The binder covers a patch of strands and loops on an antifreeze protein from Mycenaceae, where the target's N-terminus, a loop from the middle of its chain and a stretch toward its C-terminus come together. The binder is an 80-residue miniprotein with three helices. All structures and effects on binding described here are a computational model's best guesses, not measurements.

Target sequence: MALNLNYAANTYLAVTLPASSSYLQAPASLGLLHPGVAHVGQVGAMADVQLVSVPKDEWEVSEAKRAEILAAFKAVGRVDVQEPKQRAKRGGDEL

Starting binder: MSSSKKLDKILIRIAKILARSVKRIVEENWETLSYEDANRIAVTADSIMRALRESSGEKSIIDEIHYKMKKVLTEFKLHQ

The two are predicted to dock like this:
Amino acid sequence: MALNLNYAANTYLAVTLPASSSYLQAPASLGLLHPGVAHVGQVGAMADVQLVSVPKDEWEVSEAKRAEILAAFKAVGRVDVQEPKQRAKRGGDEL
Amino acid sequence: MSSSKKLDKILIRIAKILARSVKRIVEENWETLSYEDANRIAVTADSIMRALRESSGEKSIIDEIHYKMKKVLTEFKLHQ
């Protein structure tokens, strides 16, 4: 299912949940892990990958604020910050 | 039993080839690959990765490869 993203207003985090996670049955609860964060939805057909939004204003306040937000979600899964459609250089990320 | 380590090396190699192939396919077809086709690729590749994991004694290595593949698919799905 395609998600409607607004990068002008938000930063997005993709949270990949382990198979044992209780959030797999209640992914909307991810929106409760930090003030201002909202659960957006499942990424495509991958039920273990869930997207959350962070208001740009909050994300850009400080490195400490970003670290605080990331820590809340890293406690429950693997977290990837999403960037708008740009061709970023991907040196060294081997498969 | 003595051949299980050889099998694990083969399964890891297959997982890496799958992940690299998926990455190449989505990157080379970024503008033409439909959302629906990308979902079919993701479901199929995920099933294969799970099967490789179940057959492997090196589950942690397979899980890391699988996660990196999901990361590529996520970037594609969100920005298509």
């Amino acid at each position: 299912m395609a998600l409607n993203l607004n990068y002008a207003a938000n930063t997005y985090l993709a949270v990949t949940l382990p198979a044992s996670s209780s959030y797999l049955q209640a992914p909307a609860s991810l929106g409760l892990l930090h003030p201002g964060v909202a659960h957006v939805g499942q990424v495509g057909a991958m039920a273990d990958v869930q997207l959350v939004s962070v208001p740009k204003d909050e994300w850009e306040v400080s490195e400490a604020k970003r670290a605080e937000i990331l820590a809340a979600f890293k406690a429950v899964g693997r977290v990837d910050v999403q960037e708008p459609k740009q061709r970023a250089k991907r040196g060294g990320d081997e498969l | 039993m003595s051949s299980s380590k050889k099998l694990d090396k083969i399964l890891i190699r297959i997982a890496k080839i799958l992940a690299r192939s998926v990455k190449r396919i989505v990157e080379e077809n970024w503008e033409t690959l439909s959302y629906e086709d990308a979902n079919r690729i993701a479901v199929t590749a995920d099933s294969i990765m799970r099967a490789l994991r179940e057959s492997s004694g090196e589950k942690s290595i397979i899980d890391e490869i699988h996660y990196k593949m999901k990361k590529v698919l996520t970037e594609f799905k969100l920005h298509q």

At the start, the binder's helix 3 supplies most of the contacts, lying across nonpolar target residues such as Val43 and Met46 and charged ones such as Asp48, Arg78 and Asp80. Helix 2 reaches the target's N-terminus and middle loop, and helix 1 meets its last residue, Leu95. Each variant is compared with the parent, the best design up to that point. Residues belong to the binder unless assigned to the target.

Our model suggests that Ala19Asp, in helix 1, enhances recognition of the target. Ala19 rests against target Leu95, whereas the aspartate has no lasting partner, and Lys16 and Arg20 also let go of that leucine. These losses do not explain the gain, though they suggest that holding the tip of the target's tail is unnecessary. This variant becomes the parent.

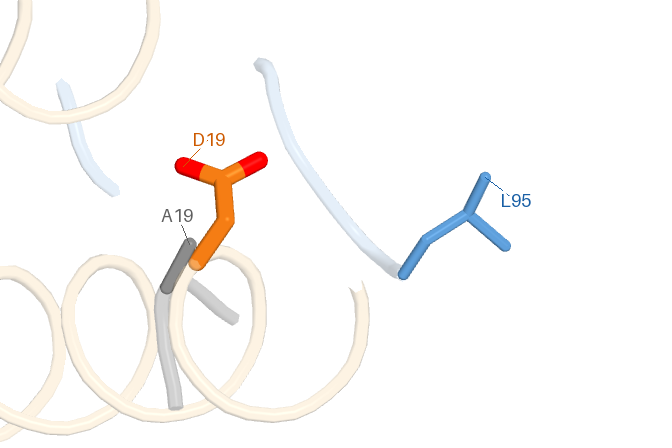
Ala19Asp beside target Leu95, with the old side chain in gray, the new one in orange and the target in blue. Throughout, dashed lines are the polar contacts of just the one model drawn; the text goes by what most predictions agree on, which may be fewer bonds.

Following Glu27Lys, Trp30Gln, Tyr35Phe and Asn39Val, predicted affinity decreases sharply. In the parent, Glu27 grazes target Arg90 and Trp30 lies against target Lys85. On helix 2, Tyr35 hydrogen-bonds to the backbone of target Met1 and Ala2, and Asn39 to that of target Ala45. Phenylalanine and valine side chains cannot make such bonds, which may matter, but the model finds no reliable placement for this variant.

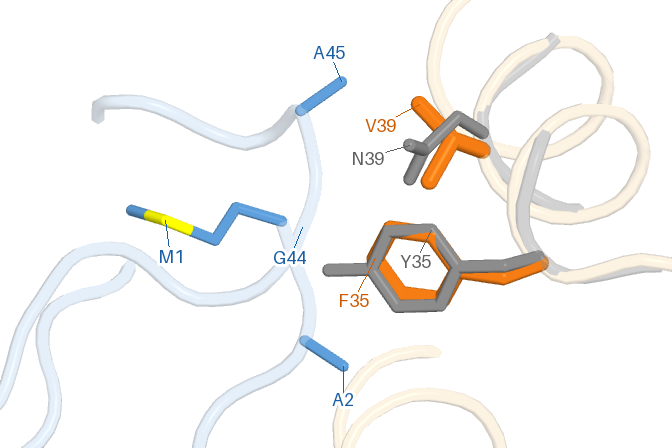
Asn39Val and Tyr35Phe, laid onto the parent's pose, with target Met1, Ala2, Gly44 and Ala45.

For Arg40Lys, Lys77Leu and His79Asn, the predicted binding outlook is positive. Near the end of helix 3, Lys77 only brushes the target's middle loop, while leucine settles onto target Val43, a plausible gain in nonpolar contact. Asn79 gives up the histidine's hydrogen bonds to target Tyr7 and the Glu83 backbone but stays against target Lys85. Position 40 has no steady contact either way. On helix 2, Asn39 now also touches target Gly44, and Ala42 meets target Met46. The credit cannot be divided, and all three changes pass into the new parent.

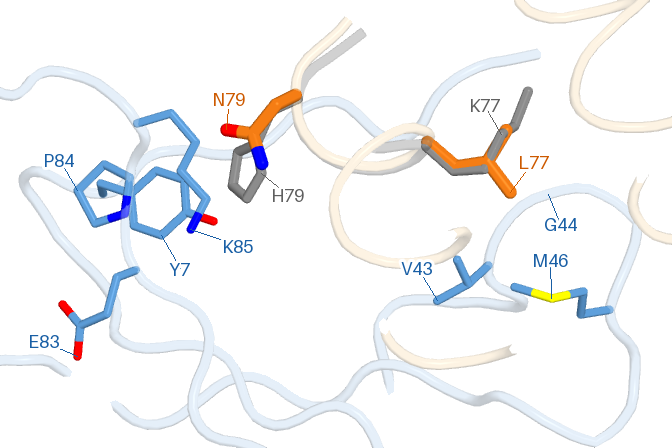
His79Asn and Lys77Leu with target Tyr7, Val43, Gly44, Met46 and Glu83 to Lys85.

Modeled next are Ala42Met, Glu64Tyr, Glu75Asp and Leu77Asn, which appear to impair binding severely. Two salt bridges from helix 3 disappear: Tyr64 merely leans on target Arg78, and the shorter Asp75 hardly reaches target Lys85. Met42 still meets target Met46, and Asn77 puts a polar amide against target Val43. Lost charge pairing and a poorer nonpolar match may both contribute.

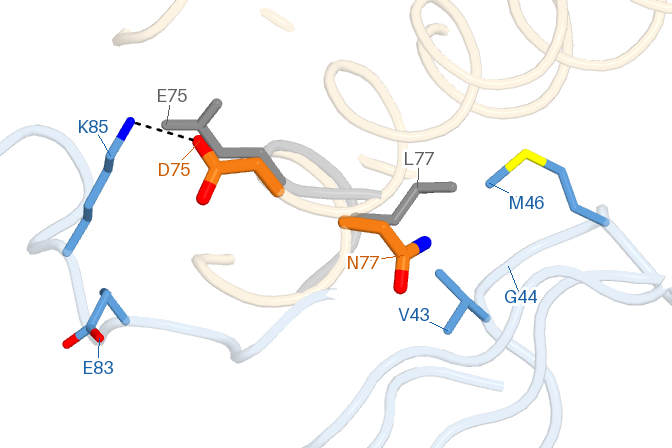
Leu77Asn and Glu75Asp with target Val43, Gly44, Met46, Glu83 and Lys85.

With Ala42Pro, Glu75Ile and Leu78Tyr, predicted binding weakens greatly. Leu78, at the end of helix 3, sits among target Leu5, Val43, Leu51 and Gln82. The larger tyrosine keeps only Val43 of these, shifting toward target Ala2 and Leu3 and hydrogen-bonding to the backbone of target Gln42 and Gly44. Ile75 cannot pair with target Lys85. Pro42 still touches target Met46, but proline lacks a backbone NH and may strain helix 2.

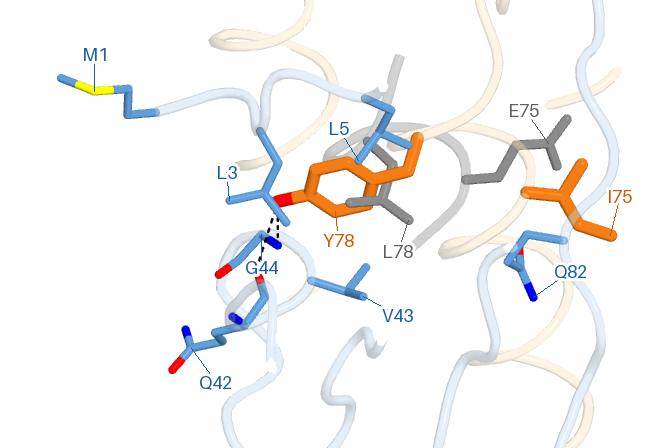
Leu78Tyr and Glu75Ile with target Met1, Leu3, Leu5, Gln42 to Gly44 and Gln82.

In this model, Lys70Arg, Glu75Leu, Leu77Ile and Asn79Asp leave the binder far worse at binding the target. Arg70 keeps the lysine's salt bridge to target Asp48 but loses its packing on target Val49. Ile77 stays on target Val43, while neither Leu75 nor Asp79 holds target Lys85. Ala42 and Leu73 also slip off target Met46, and Tyr67 off target Thr16, suggesting a general loosening.

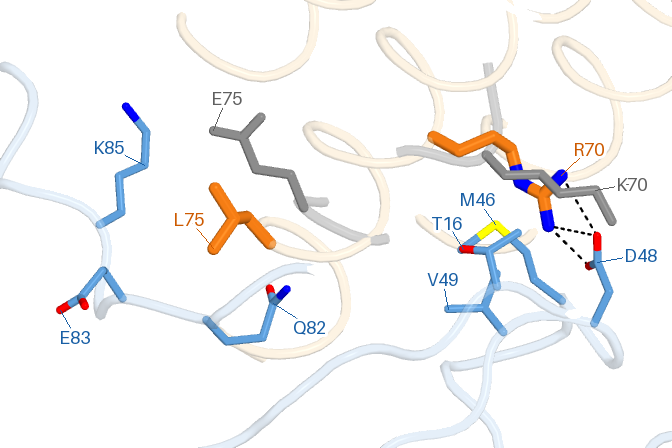
Lys70Arg and Glu75Leu with target Thr16, Met46, Asp48, Val49, Gln82, Glu83 and Lys85.

The model suggests that Asn79Asp alone has little effect on recognition of the target. The asparagine, just past helix 3, lies against target Lys85, and the aspartate finds no steady partner despite its complementary charge. That contact seems dispensable, so the previous variant's decline probably involves its other changes. The parent keeps Asn79.

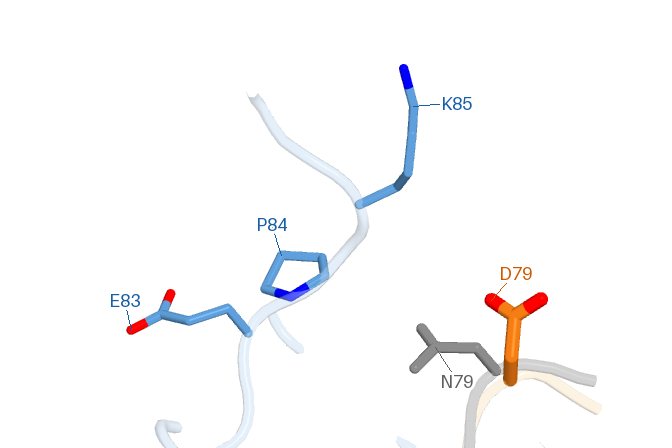
Asn79Asp with target Glu83, Pro84 and Lys85.

After Glu64Gln, Leu73Ile, Thr74Ala and Leu78Val, all in helix 3, affinity is predicted to decrease. Neutral Gln64 loses the salt bridge to target Arg78, Ala74 only skims target Val43, and Val78 no longer reaches target Leu5. Ile73 stays on target Met46, but Glu75 parts from target Lys85. Glu31 and Asn79 gain hydrogen bonds to the target backbone, apparently too little to offset thinner packing and lost charge pairs.

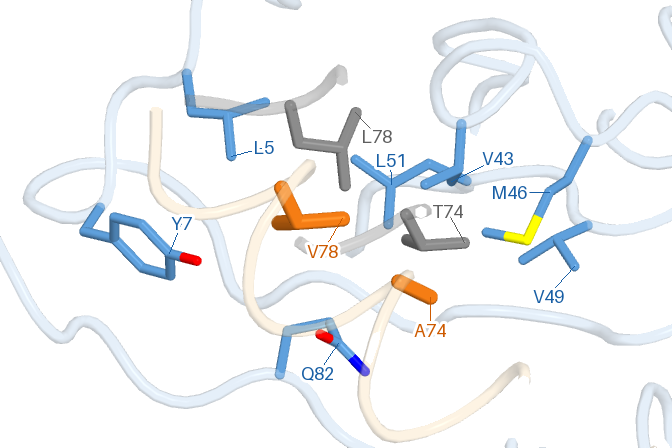
Leu78Val and Thr74Ala with target Leu5, Tyr7, Val43, Met46, Val49, Leu51 and Gln82.

The computed binding outlook for Lys70His, Lys71Glu and Leu73Tyr is strongly negative. In the parent, Lys70 and Lys71 pair with target Asp48 and Asp80, and Leu73 covers target Met46. Histidine is shorter and mostly neutral, glutamate would face a like charge, and tyrosine needs more room. These explanations are tentative, since the variant cannot be placed on the target with confidence.

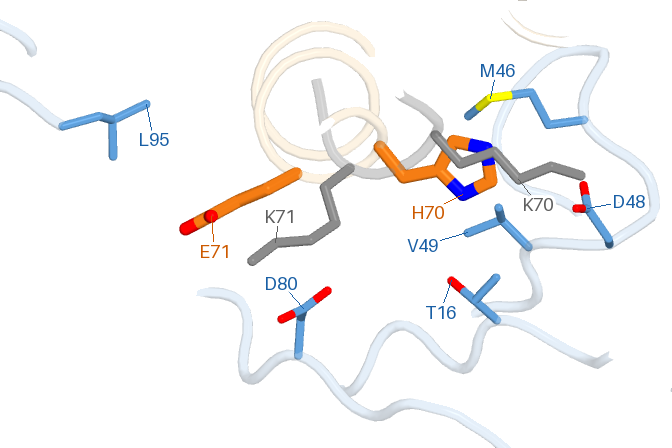
Lys70His and Lys71Glu with target Thr16, Met46, Asp48, Val49, Asp80 and Leu95.

When Arg50Tyr, Tyr67Phe and Lys71Phe are modeled, they appear to impair binding heavily. Phe67 still lies on target Thr16 and Arg78 but lacks the hydroxyl that bonds to target Asp80, and Phe71 touches that aspartate without balancing its charge. On helix 2, Tyr50 reduces a salt bridge with target Asp48 to a hydrogen bond. Both target carboxylates are thus left with poorer partners, a likely source of the loss.

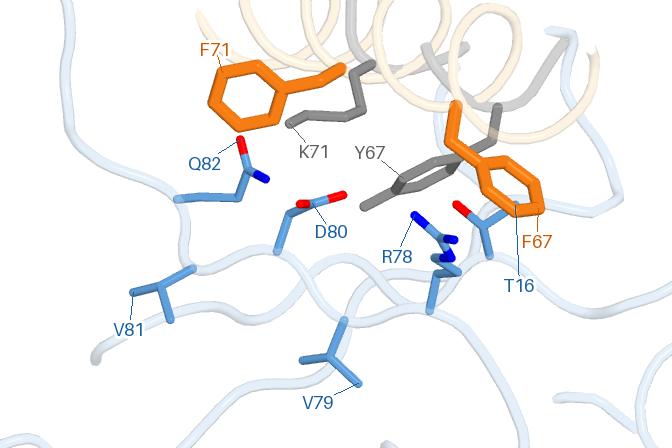
Tyr67Phe and Lys71Phe with target Thr16 and Arg78 to Gln82.

With Asn39Thr, Tyr67Phe and Leu73Ile, computed binding weakens markedly. Phe67 again forfeits the hydrogen bond to target Asp80, and the shorter Thr39 loses the one to the backbone of target Ala45. Ile73 remains on target Met46, though Ala42 leaves it. The result fits a role for these two hydrogen bonds without separating their effects.

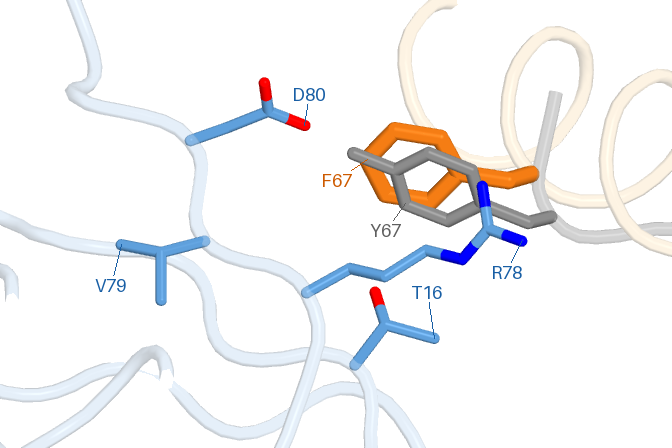
Tyr67Phe with target Thr16, Arg78, Val79 and Asp80.

Asn39Lys, Glu64Asp, Leu73Met and Leu78Trp appear in the model to make the binder much worse at binding the target. No dependable pose emerges, so only the parent's contacts offer clues. Tryptophan may be too bulky for the space beside target Leu5 and Leu51. The other changes alter side chains that meet target Ala45, Arg78 and Met46, respectively, and could each add to the loss.

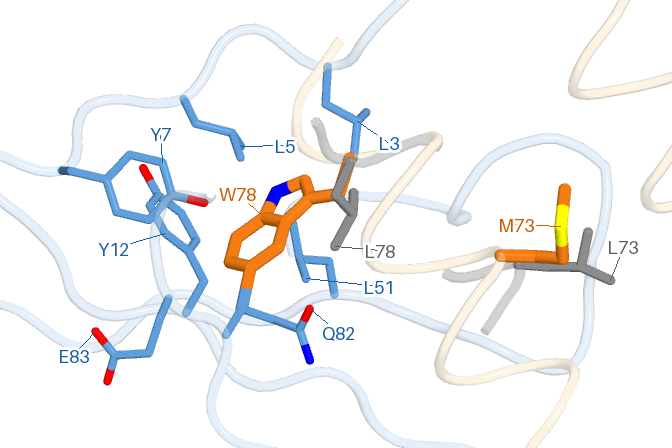
Leu78Trp and Leu73Met with target Leu3, Leu5, Tyr7, Tyr12, Leu51, Gln82 and Glu83.

Our model suggests that Glu64Ser, Leu73Ile and Thr74Asp greatly hinder recognition of the target. Ser64 loses target Arg78, and Asp74 presses a carboxylate against target Val43 and Val49, where shedding its water is probably costly. Ile73 and Ala42 both lose target Met46, which Asp46 now touches. Isoleucine keeps that contact in earlier variants, so its departure here may reflect the accompanying changes.

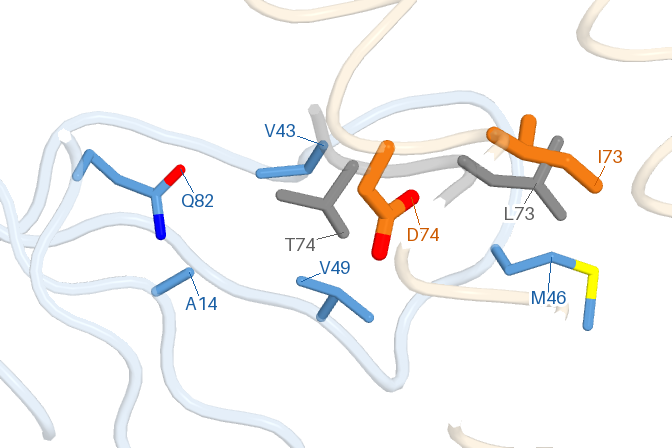
Thr74Asp and Leu73Ile with target Ala14, Val43, Met46, Val49 and Gln82.

Relative to the parent, predicted affinity following Tyr35Leu, Val43Ile and Glu75Asp decreases. Leu35 abandons target Met1 and Ala2, losing both the ring's packing and its backbone hydrogen bond. The binder's Ile43 makes fuller contact with target Ala45 than valine does, and Asp75 keeps the salt bridge to target Lys85 this time. That leaves the released N-terminus of the target as the likeliest cause.

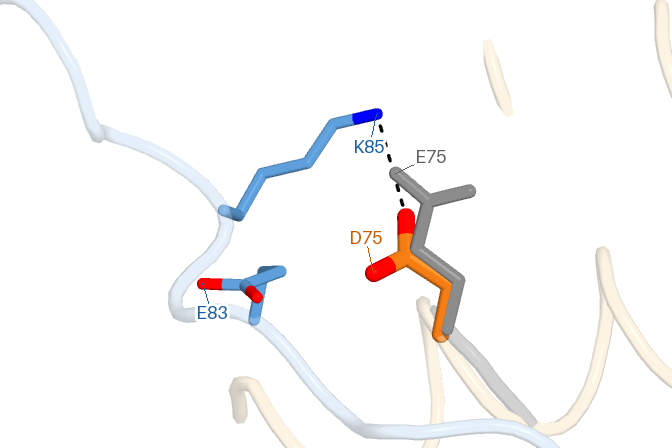
Glu75Asp with target Glu83 and Lys85.

For Ala42Arg, Glu75Phe and Leu78Tyr, the modeled binding outlook is very poor. Arg42 adds a salt bridge to target Asp48, but Phe75 trades the one to target Lys85 for simple packing. Tyr78 keeps target Leu5 and Gln82 while losing target Val43 and Leu51. Leu73 and Leu77 also lose their nonpolar partners, despite new contacts nearby. Neither variant with Tyr78 reproduces the leucine's fit.

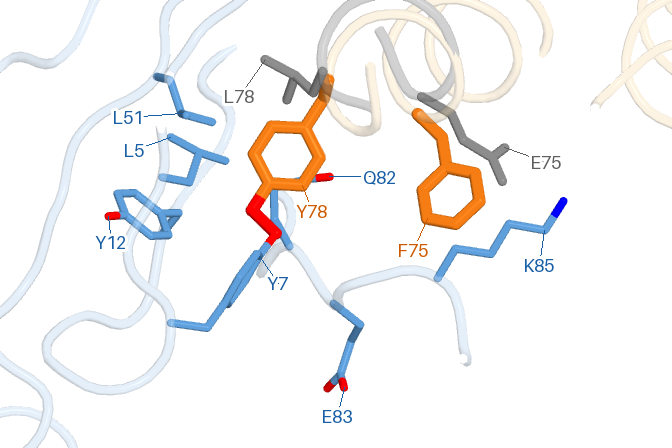
Leu78Tyr and Glu75Phe with target Leu5, Tyr7, Tyr12, Leu51, Gln82, Glu83 and Lys85.

Modeled together, Asn39Gln, Ala42Asn, Leu78Val and Asn79Asp appear to impair binding. Gln39 preserves the hydrogen bond to the backbone of target Ala45, Asn42 stays on target Met46, and Asp79 bonds to the backbone of target Lys85. However, Val78 again falls short of target Leu5, and Leu73 leaves target Met46. Reduced nonpolar packing is a reasonable explanation.

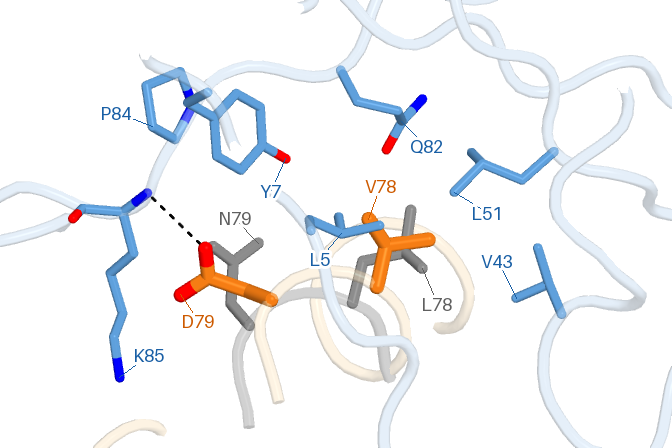
Leu78Val and Asn79Asp with target Leu5, Tyr7, Val43, Leu51, Gln82, Pro84 and Lys85.

With Lys16Ile, Asp19Ala, Glu31Asp and Asp46Asn, predicted binding improves. In the loop after helix 1, Glu31 has no steady partner, whereas Asp31 lies against target Ala88 and hydrogen-bonds to its backbone. On helix 2, Asn46 removes a negative charge from beside target Asp48, presumably easing repulsion. Either could help, although neither is tested alone. Positions 16 and 19 make no lasting contact before or after, so restoring Ala19 does not restore its hold on target Leu95. All four changes are kept.

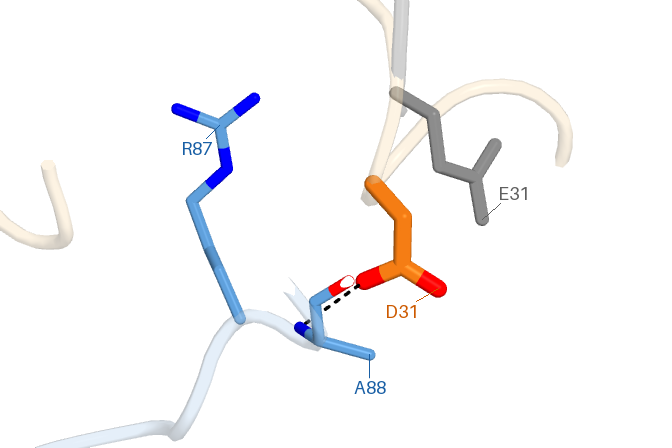
Glu31Asp with target Arg87 and Ala88.

That variant is the best design overall, with a confidently modeled interface and much better predicted binding than the start. It carries Lys16Ile, Glu31Asp, Arg40Lys, Asp46Asn, Lys77Leu and His79Asn.

Final binder: MSSSKKLDKILIRIAIILARSVKRIVEENWDTLSYEDANKIAVTANSIMRALRESSGEKSIIDEIHYKMKKVLTEFLLNQ

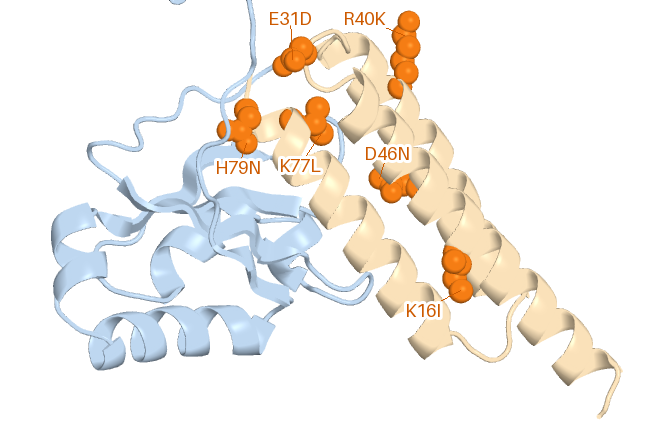
The final complex, with the target in pale blue, the binder in pale orange and side chains that differ from the start as orange spheres.

The predictions favor a helix 3 that covers the target's nonpolar patch with medium-sized side chains: Leu78 among target Leu5, Val43 and Leu51, Thr74 and Leu77 on target Val43, and Leu73, helped by Ala42, on target Met46. Around this patch they favor complementary charges, with Lys70 at target Asp48, Lys71 and the Tyr67 hydroxyl at target Asp80, Glu64 at target Arg78 and Glu75 at target Lys85. Tyr35 and Asn39 supply polar groups that reach exposed target backbone, while Trp30, Asp31 and the binder's C-terminal end hold target Lys85 to Ala88.

Because most changes are tested in groups, these preferences are inferences. The predictions argue against aromatic or smaller residues at binder position 78, a charge at 74, acids facing the target's aspartates, and the removal of salt bridges or tyrosine hydroxyls. Position 79 accepts either asparagine or aspartate, and contact with target Leu95 appears unnecessary.